# Mutations in a nanobody designed against a halobacterial response regulator receiver protein

Target, response regulator receiver protein from Halobacteria: MTAEIVIAEDDETTREVVEFNLTDNGWDVVAFTDGDACWEHLGSRTSDPPDLVVLDVMMPELDGISVLERIRDHDALVDLPVVMLTSRNREEDIVQALDAGADDFVAKPFSEAELVGRIEVVLDAV

Starting nanobody, numbered sequentially along its chain: QVQLVESGGGLVQAGGSLRLSCAASGFKRPFGPYGWYRQAPGKQRELVAAILGVFLTKYADFVKGRFTISRGNAKNTVYLQMNSLSVEDTAVYYCATGNRRLQDEGSPAYWGQGTQVTVSS

Predicted starting complex, target first:
């Protein structure tokens, strides 16, 4: 079975790099450009959720921590693994994300090995 | 159904050490939040240490570097290493967790039965 990962990232370059790295590692990826689109998608598939979600903290409309909070507040999605993408210079966001229920984080900029490795650890912990 | 079982409490002389263990079952989140709390006679229950996500740890000011919270190799196992114990550390120690985060509406949703720690002078 191939794991499915949903990603939400508003920066086109970062989103394309993340999608490529995860697909190249053999995972199925669905990508969104903002938190509202991501949340709407998750809500439409609560009976068949993805295996993991990657959320950028800073996104327009609905930011990543807000999406995370909604995931943790939803009975059908509360256990969904979440990895946050953070800016290296926003340590407060790392603390806020983990306090809100994120499983791990990846600081930008990141290598392919770092991104894939962090996701693998979270998926294997499931 | 989430269940928490503490162990490792007991009687220890001041200056000594104890390691508390918490085994959780029924919890599916990969790196769920856990806290150690304590309650001494006549006092309110208070947070001692918390571990959130993969690596974030928090400690009450009174810990002063003497205690360390960590995750075990087994899934959903958490430890509290307590060193340099004093009589003021005498309390019932509880492991706790929550559905979303450690504290929802001011407190964790799930608690163990507690394990007694008694520090003699």

None of these nanobodies has been made or assayed, so all structures and binding effects are computed predictions.

## V54G, L56I and R100Y

The V54G/L56I/R100Y mutant is a far poorer predicted binder than the starting nanobody, which remains the parent sequence. In the parent, binder V54 hydrogen-bonds backbone to backbone with target D103 and rests against target D104. Binder L56 covers target V95 and L98, and binder R100 forms a salt bridge with target D73. The mutant cannot be placed reliably; a looser backbone, altered packing or the missing charge could each contribute.

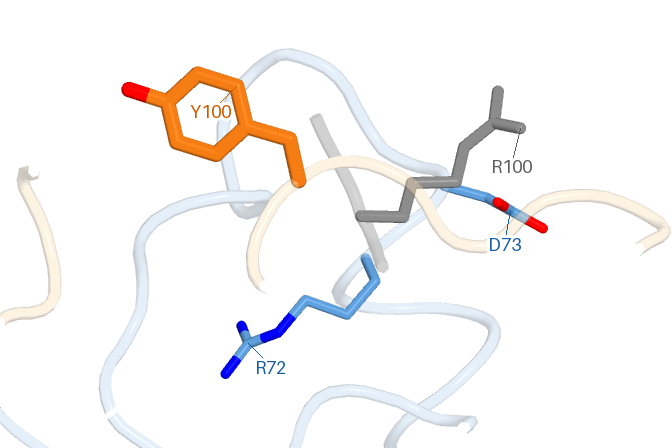
R100Y is shown beside target R72 and D73, with the old side chain gray, the new one orange and target residues blue. Only one of the repeated predictions is pictured each time, with dashes for its possible hydrogen bonds; some don't hold up in repeat predictions, and the text doesn't count them.

## L52V and R101W

Together, L52V and R101W are expected to hurt binding. Both original side chains lie against target D99, and binder R101 pairs with target E69. No dependable pose emerges, but valine has less reach, and tryptophan brings uncharged bulk to an acidic patch.

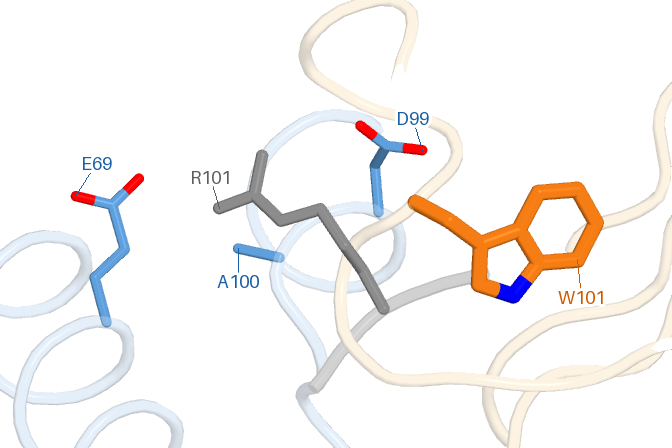
R101W is overlaid on the parent's pose near target E69, D99 and A100.

## G53D

G53D is predicted to destabilize the complex severely. Binder G53, in CDR2, only grazes target L98, A102 and D103. The mutant's geometry is uncertain, but aspartate may crowd this spot while bringing negative charge near target D103 and D104.

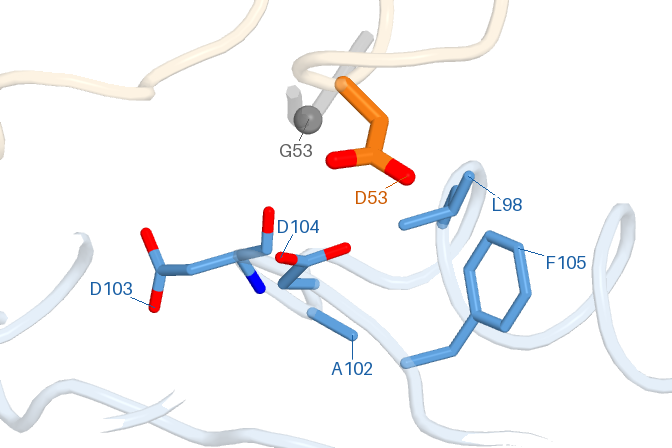
G53D is overlaid on the parent's pose among target L98, A102, D103, D104 and F105.

## F31G

F31G gives a much poorer predicted binder. The ring of binder F31, in CDR1, sits on helical target residues V121, V122 and A125, while its backbone hydrogen-bonds to target D103. Glycine cannot cover that nonpolar patch, which probably explains why the mutant lacks a well-defined pose.

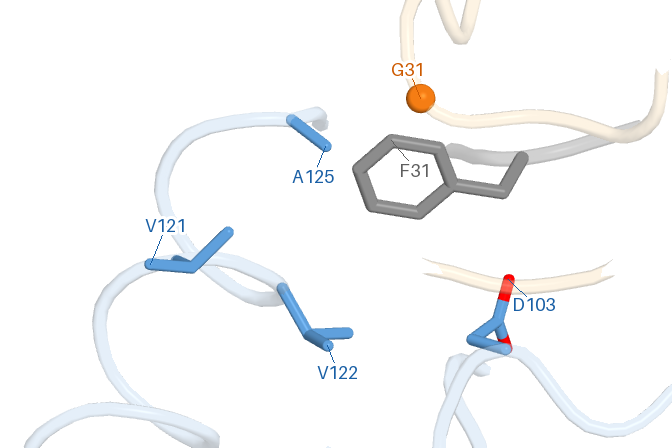
F31G is shown with target D103, V121, V122 and A125.

## R101K

R101K is expected to hurt binding. Lysine keeps the charge with which binder R101 pairs with target E69, yet no reliable complex results. Arginine's longer reach and flat guanidinium group may fit better between target E69 and D99.

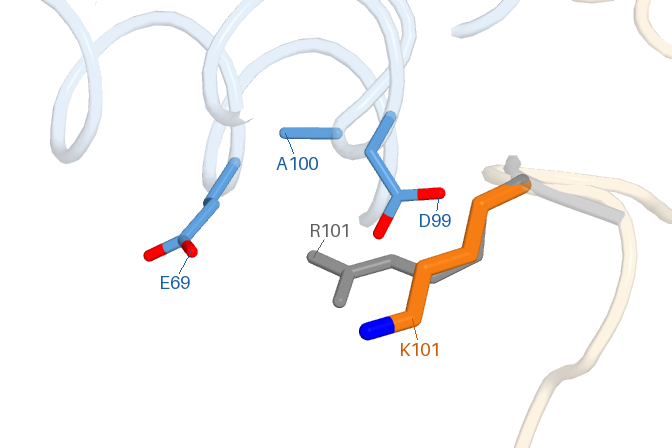
R101K appears beside target E69, D99 and A100.

## L56V

L56V leaves predicted binding about the same and is not retained. Leucine touches target V95 and L98, whereas the shorter valine reaches only L98. A smaller hydrophobic side chain thus seems tolerable here.

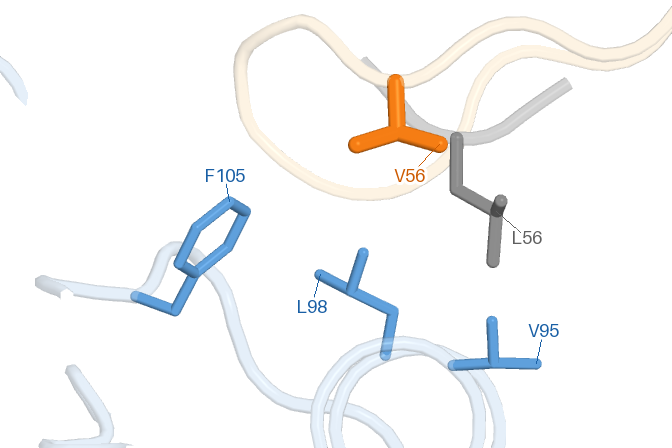
L56V is shown with target V95, L98 and F105.

## L52V, K58L and A109D

Combining L52V, K58L and A109D is predicted to destabilize the complex. Binder L52 leans on target D99, while binder K58 and A109 have no consistent partner, and the mutant's placement is unresolved. L52V is shared with an earlier poorer mutant, but neither case isolates it.

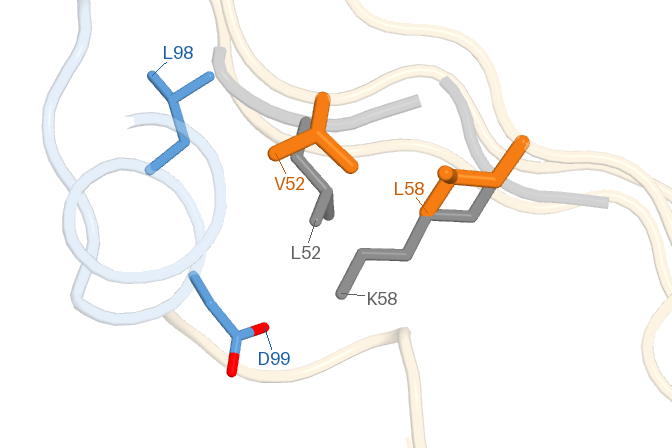
L52V and K58L are drawn with target L98 and D99.

## R29L

R29L is expected to hurt binding badly. Binder R29 lies against target R72, D79 and G101. Leucine removes a close approach of like charges with target R72, yet yields no trustworthy pose. Attraction to nearby target aspartates may outweigh that repulsion.

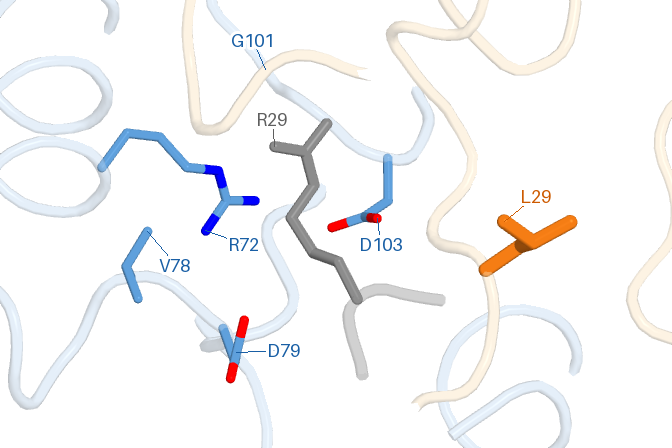
R29L is overlaid on the parent's pose near target R72, D79, G101 and D103.

## F31D and R101K

The F31D/R101K mutant is a far poorer predicted binder. Its contacts cannot be assigned, but it replaces the ring on target V121, V122 and A125 with a charge and alters the partner of target E69. The drop exceeds that of R101K alone, suggesting that aspartate suits the nonpolar patch poorly.

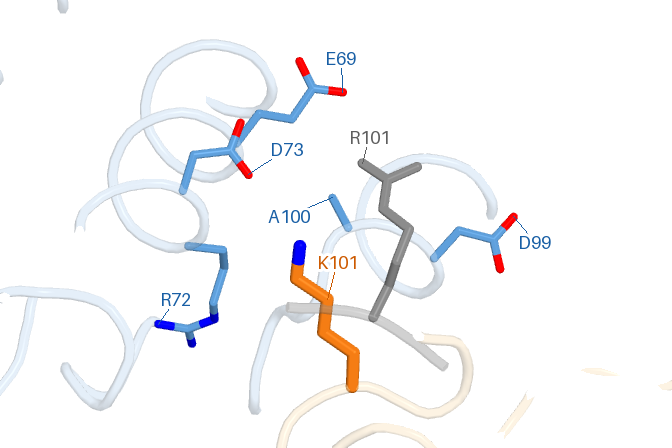
R101K is shown among target E69, R72, D73, D99 and A100.

## N99H and R101G

N99H with R101G is predicted to stabilize the complex, and this mutant becomes the parent sequence. In CDR3, binder N99 only brushes target V78, whereas the larger histidine settles against it. Binder G101 gives up the salt bridge to target E69 but forms a backbone-to-backbone hydrogen bond with target D99. Improved packing, the backbone bond or both could account for the gain.

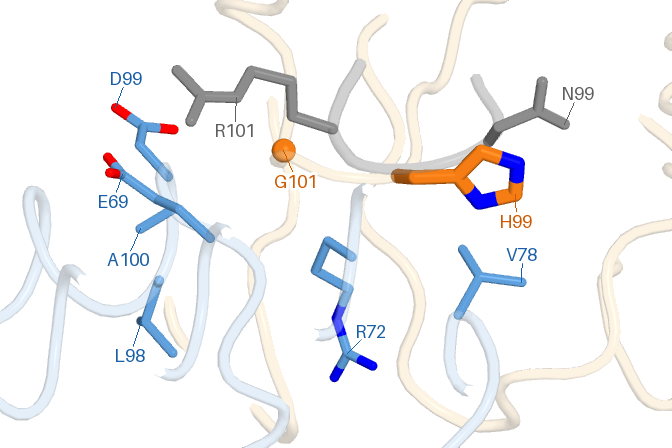
N99H and R101G are shown with target E69, R72, V78 and D99.

## R29Y, F55L and H99M

R29Y, F55L and H99M together make a much poorer predicted binder. In the current parent, binder R29 forms a salt bridge with target D103 and a hydrogen bond to the backbone of target G101. Binder F55 contacts target F105 and R118, and binder H99 contacts target V78. The mutant has no dependable pose. Losing arginine is a plausible cause, given R29L, although losing either ring may also matter.

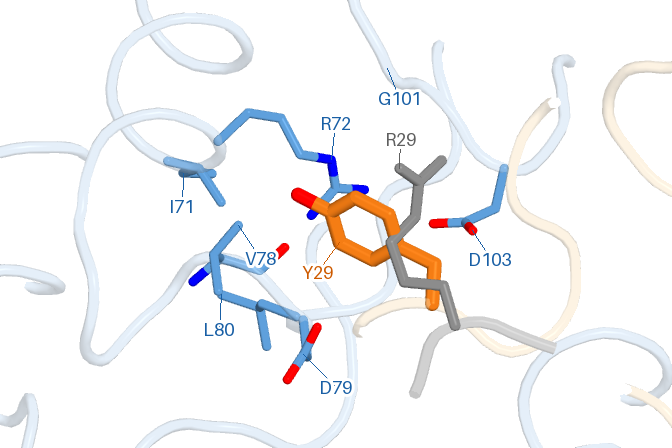
R29Y is overlaid on the parent's pose near target R72, D79, G101 and D103.

## G101L

G101L is expected to hurt binding. Like glycine, leucine hydrogen-bonds through its backbone to target D99. Binder P30 and F31 gain packing against target D103, as does binder L52 against target D99, but binder H99 leaves target V78. Leucine may shift CDR3 at a cost that the added contacts do not repay.

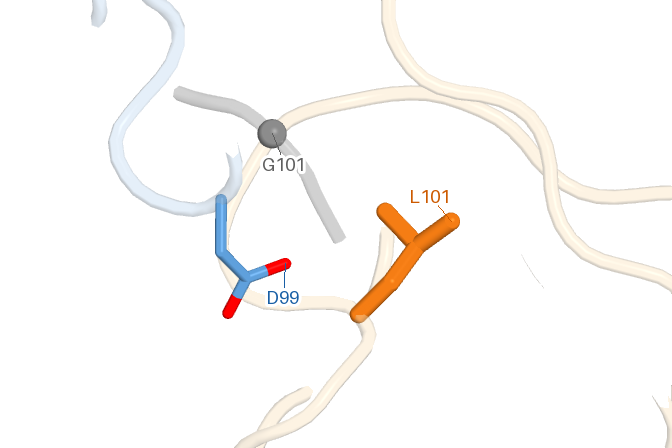
G101L is shown beside target D99, with the parent overlaid on the mutant's pose.

## F31Y

F31Y is predicted to destabilize the complex. Tyrosine still meets target V121 and A125 but loses target V122. Its hydroxyl presumably fits this nonpolar surface poorly, consistent with the preference for phenylalanine over glycine and aspartate.

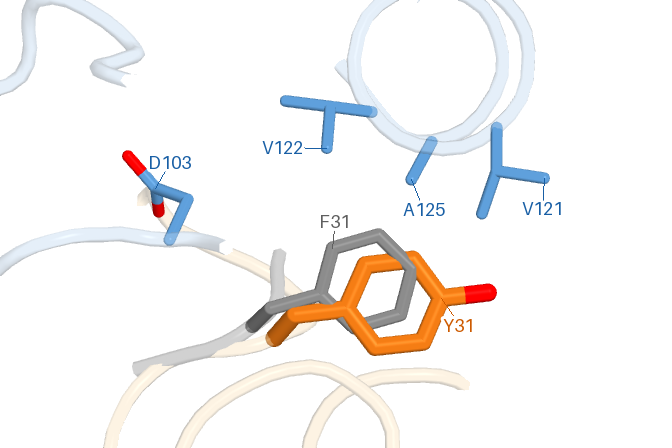
F31Y appears with target D103, V121, V122 and A125.

## Q103L

Q103L is expected to help binding and joins the parent sequence. Glutamine scarcely reaches target D99, whereas leucine rests against it and adds a hydrogen bond from its own backbone. Elsewhere, binder L52 meets target D99, binder H99 meets target R72, and binder K58 forms a salt bridge with target E91. These scattered gains suggest that the nanobody sits more snugly overall.

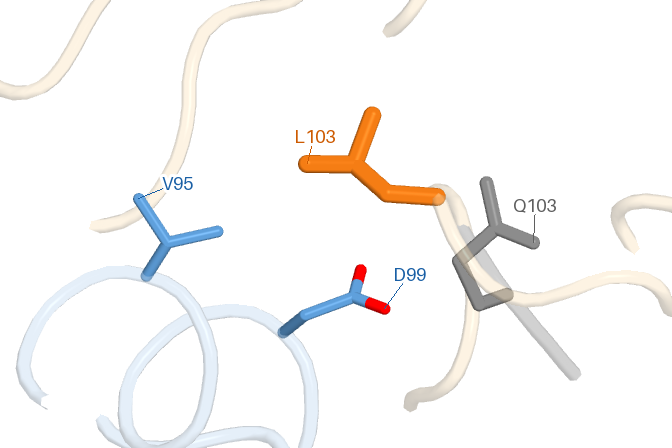
Q103L is shown beside target V95 and D99.

## G101R and L103T

The G101R/L103T mutant is a poorer predicted binder. Binder R101 keeps the backbone bond to target D99 and recovers the salt bridge with target E69. Threonine also keeps its backbone bond to target D99 but trades leucine's packing for another hydrogen bond, while binder K58 loses target E91. The losses may outweigh the new polar contacts, though neither mutation can be singled out.

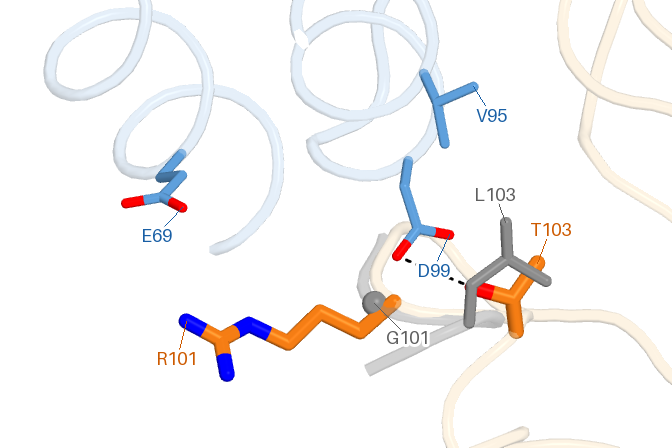
G101R and L103T are drawn with target E69, V95 and D99.

## L56F, G101R and L102I

L56F, G101R and L102I together give a better predicted binder, and all are carried into the parent sequence. Binder F56 extends leucine's footprint on target V95 and L98 to target E91 and I94 along the same helix. Binder positions 101 and 102 keep their backbone bonds to target D99, and binder F55 gains contact with target R118.

Meanwhile, binder L52 loses target D99, binder L103 loses its backbone bond to that residue, and the binder K58 salt bridge disappears. Broader aromatic coverage of the helix is a plausible source of the gain, but L56F is not tested alone.

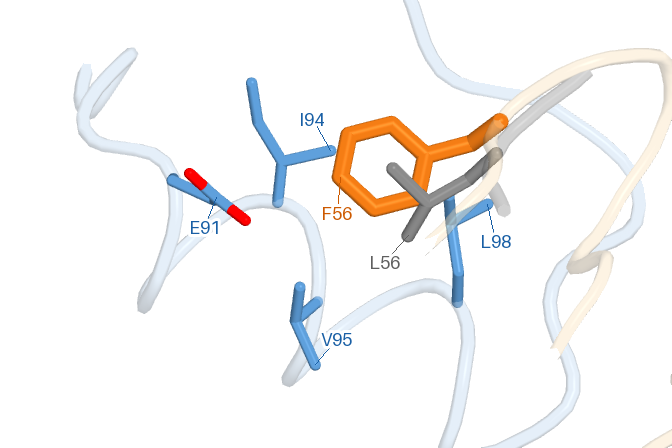
L56F is shown against target E91, I94, V95 and L98.

## K28T, R100G and E105P

The combination of K28T, R100G and E105P is predicted to destabilize the complex. Binder R100 forms salt bridges with target E69 and D73, whereas glycine merely skims target D99, A100 and G101. Binder T28 replaces lysine's packing against target D79 with a hydrogen bond, and binder R101 gains contact with target E69. Binder position 105 has no consistent partner before or after. The lost salt bridges are the likeliest cost, although R100G is not isolated.

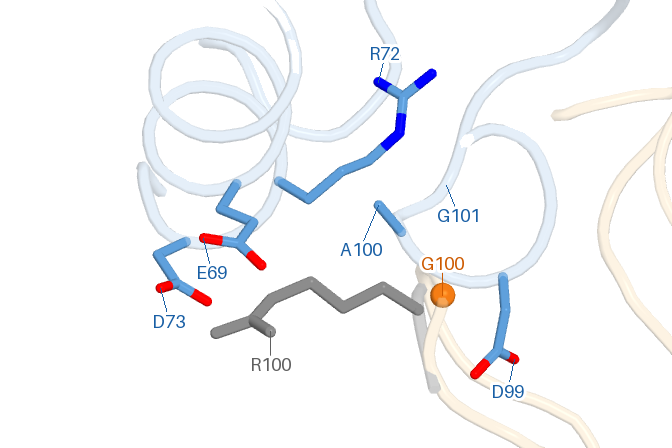
R100G is shown among target E69, R72, D73, D99, A100 and G101.

## L56F, N99H, L102I and Q103L combined

The best design overall carries L56F, N99H, L102I and Q103L, with binder position 101 back to arginine. It is a far better predicted binder than the starting nanobody, and its interface is modelled with confidence.

Final sequence: QVQLVESGGGLVQAGGSLRLSCAASGFKRPFGPYGWYRQAPGKQRELVAAILGVFFTKYADFVKGRFTISRGNAKNTVYLQMNSLSVEDTAVYYCATGHRRILDEGSPAYWGQGTQVTVSS

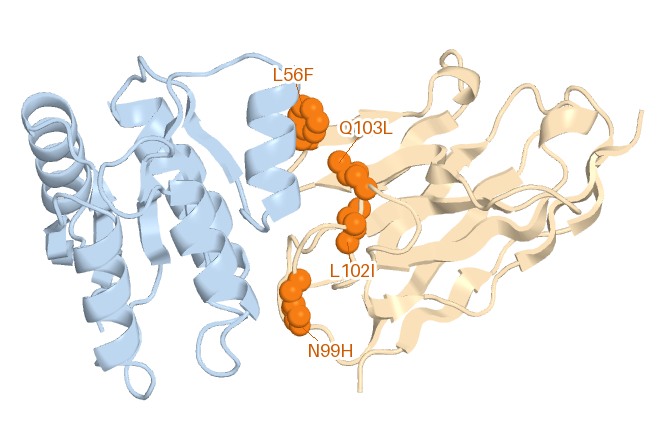
The final complex is shown with the target pale blue, the binder pale orange and side chains that differ from the start as orange spheres.

The predictions favor nonpolar rings on the target's helices: binder F31 on target V121 and A125 and, with less direct support, binder F56 on target I94, V95 and L98. They also favor arginine facing acidic residues, with binder R29 paired to target D103 and binder R100 probably valuable beside target E69 and D73.

Backbone hydrogen bonds join binder V54 to target D103, and binder R101 and I102 to target D99. Around these, the predictions favor glycine at binder position 53, leucine at 103 and, tentatively, histidine at 99 against target V78. Binder position 101 accepts arginine or glycine depending on context.

The binder changes to avoid are shrinking F31 or making it polar, removing the charge of R29 or probably R100, placing an acid at 53, and using lysine or leucine at 101.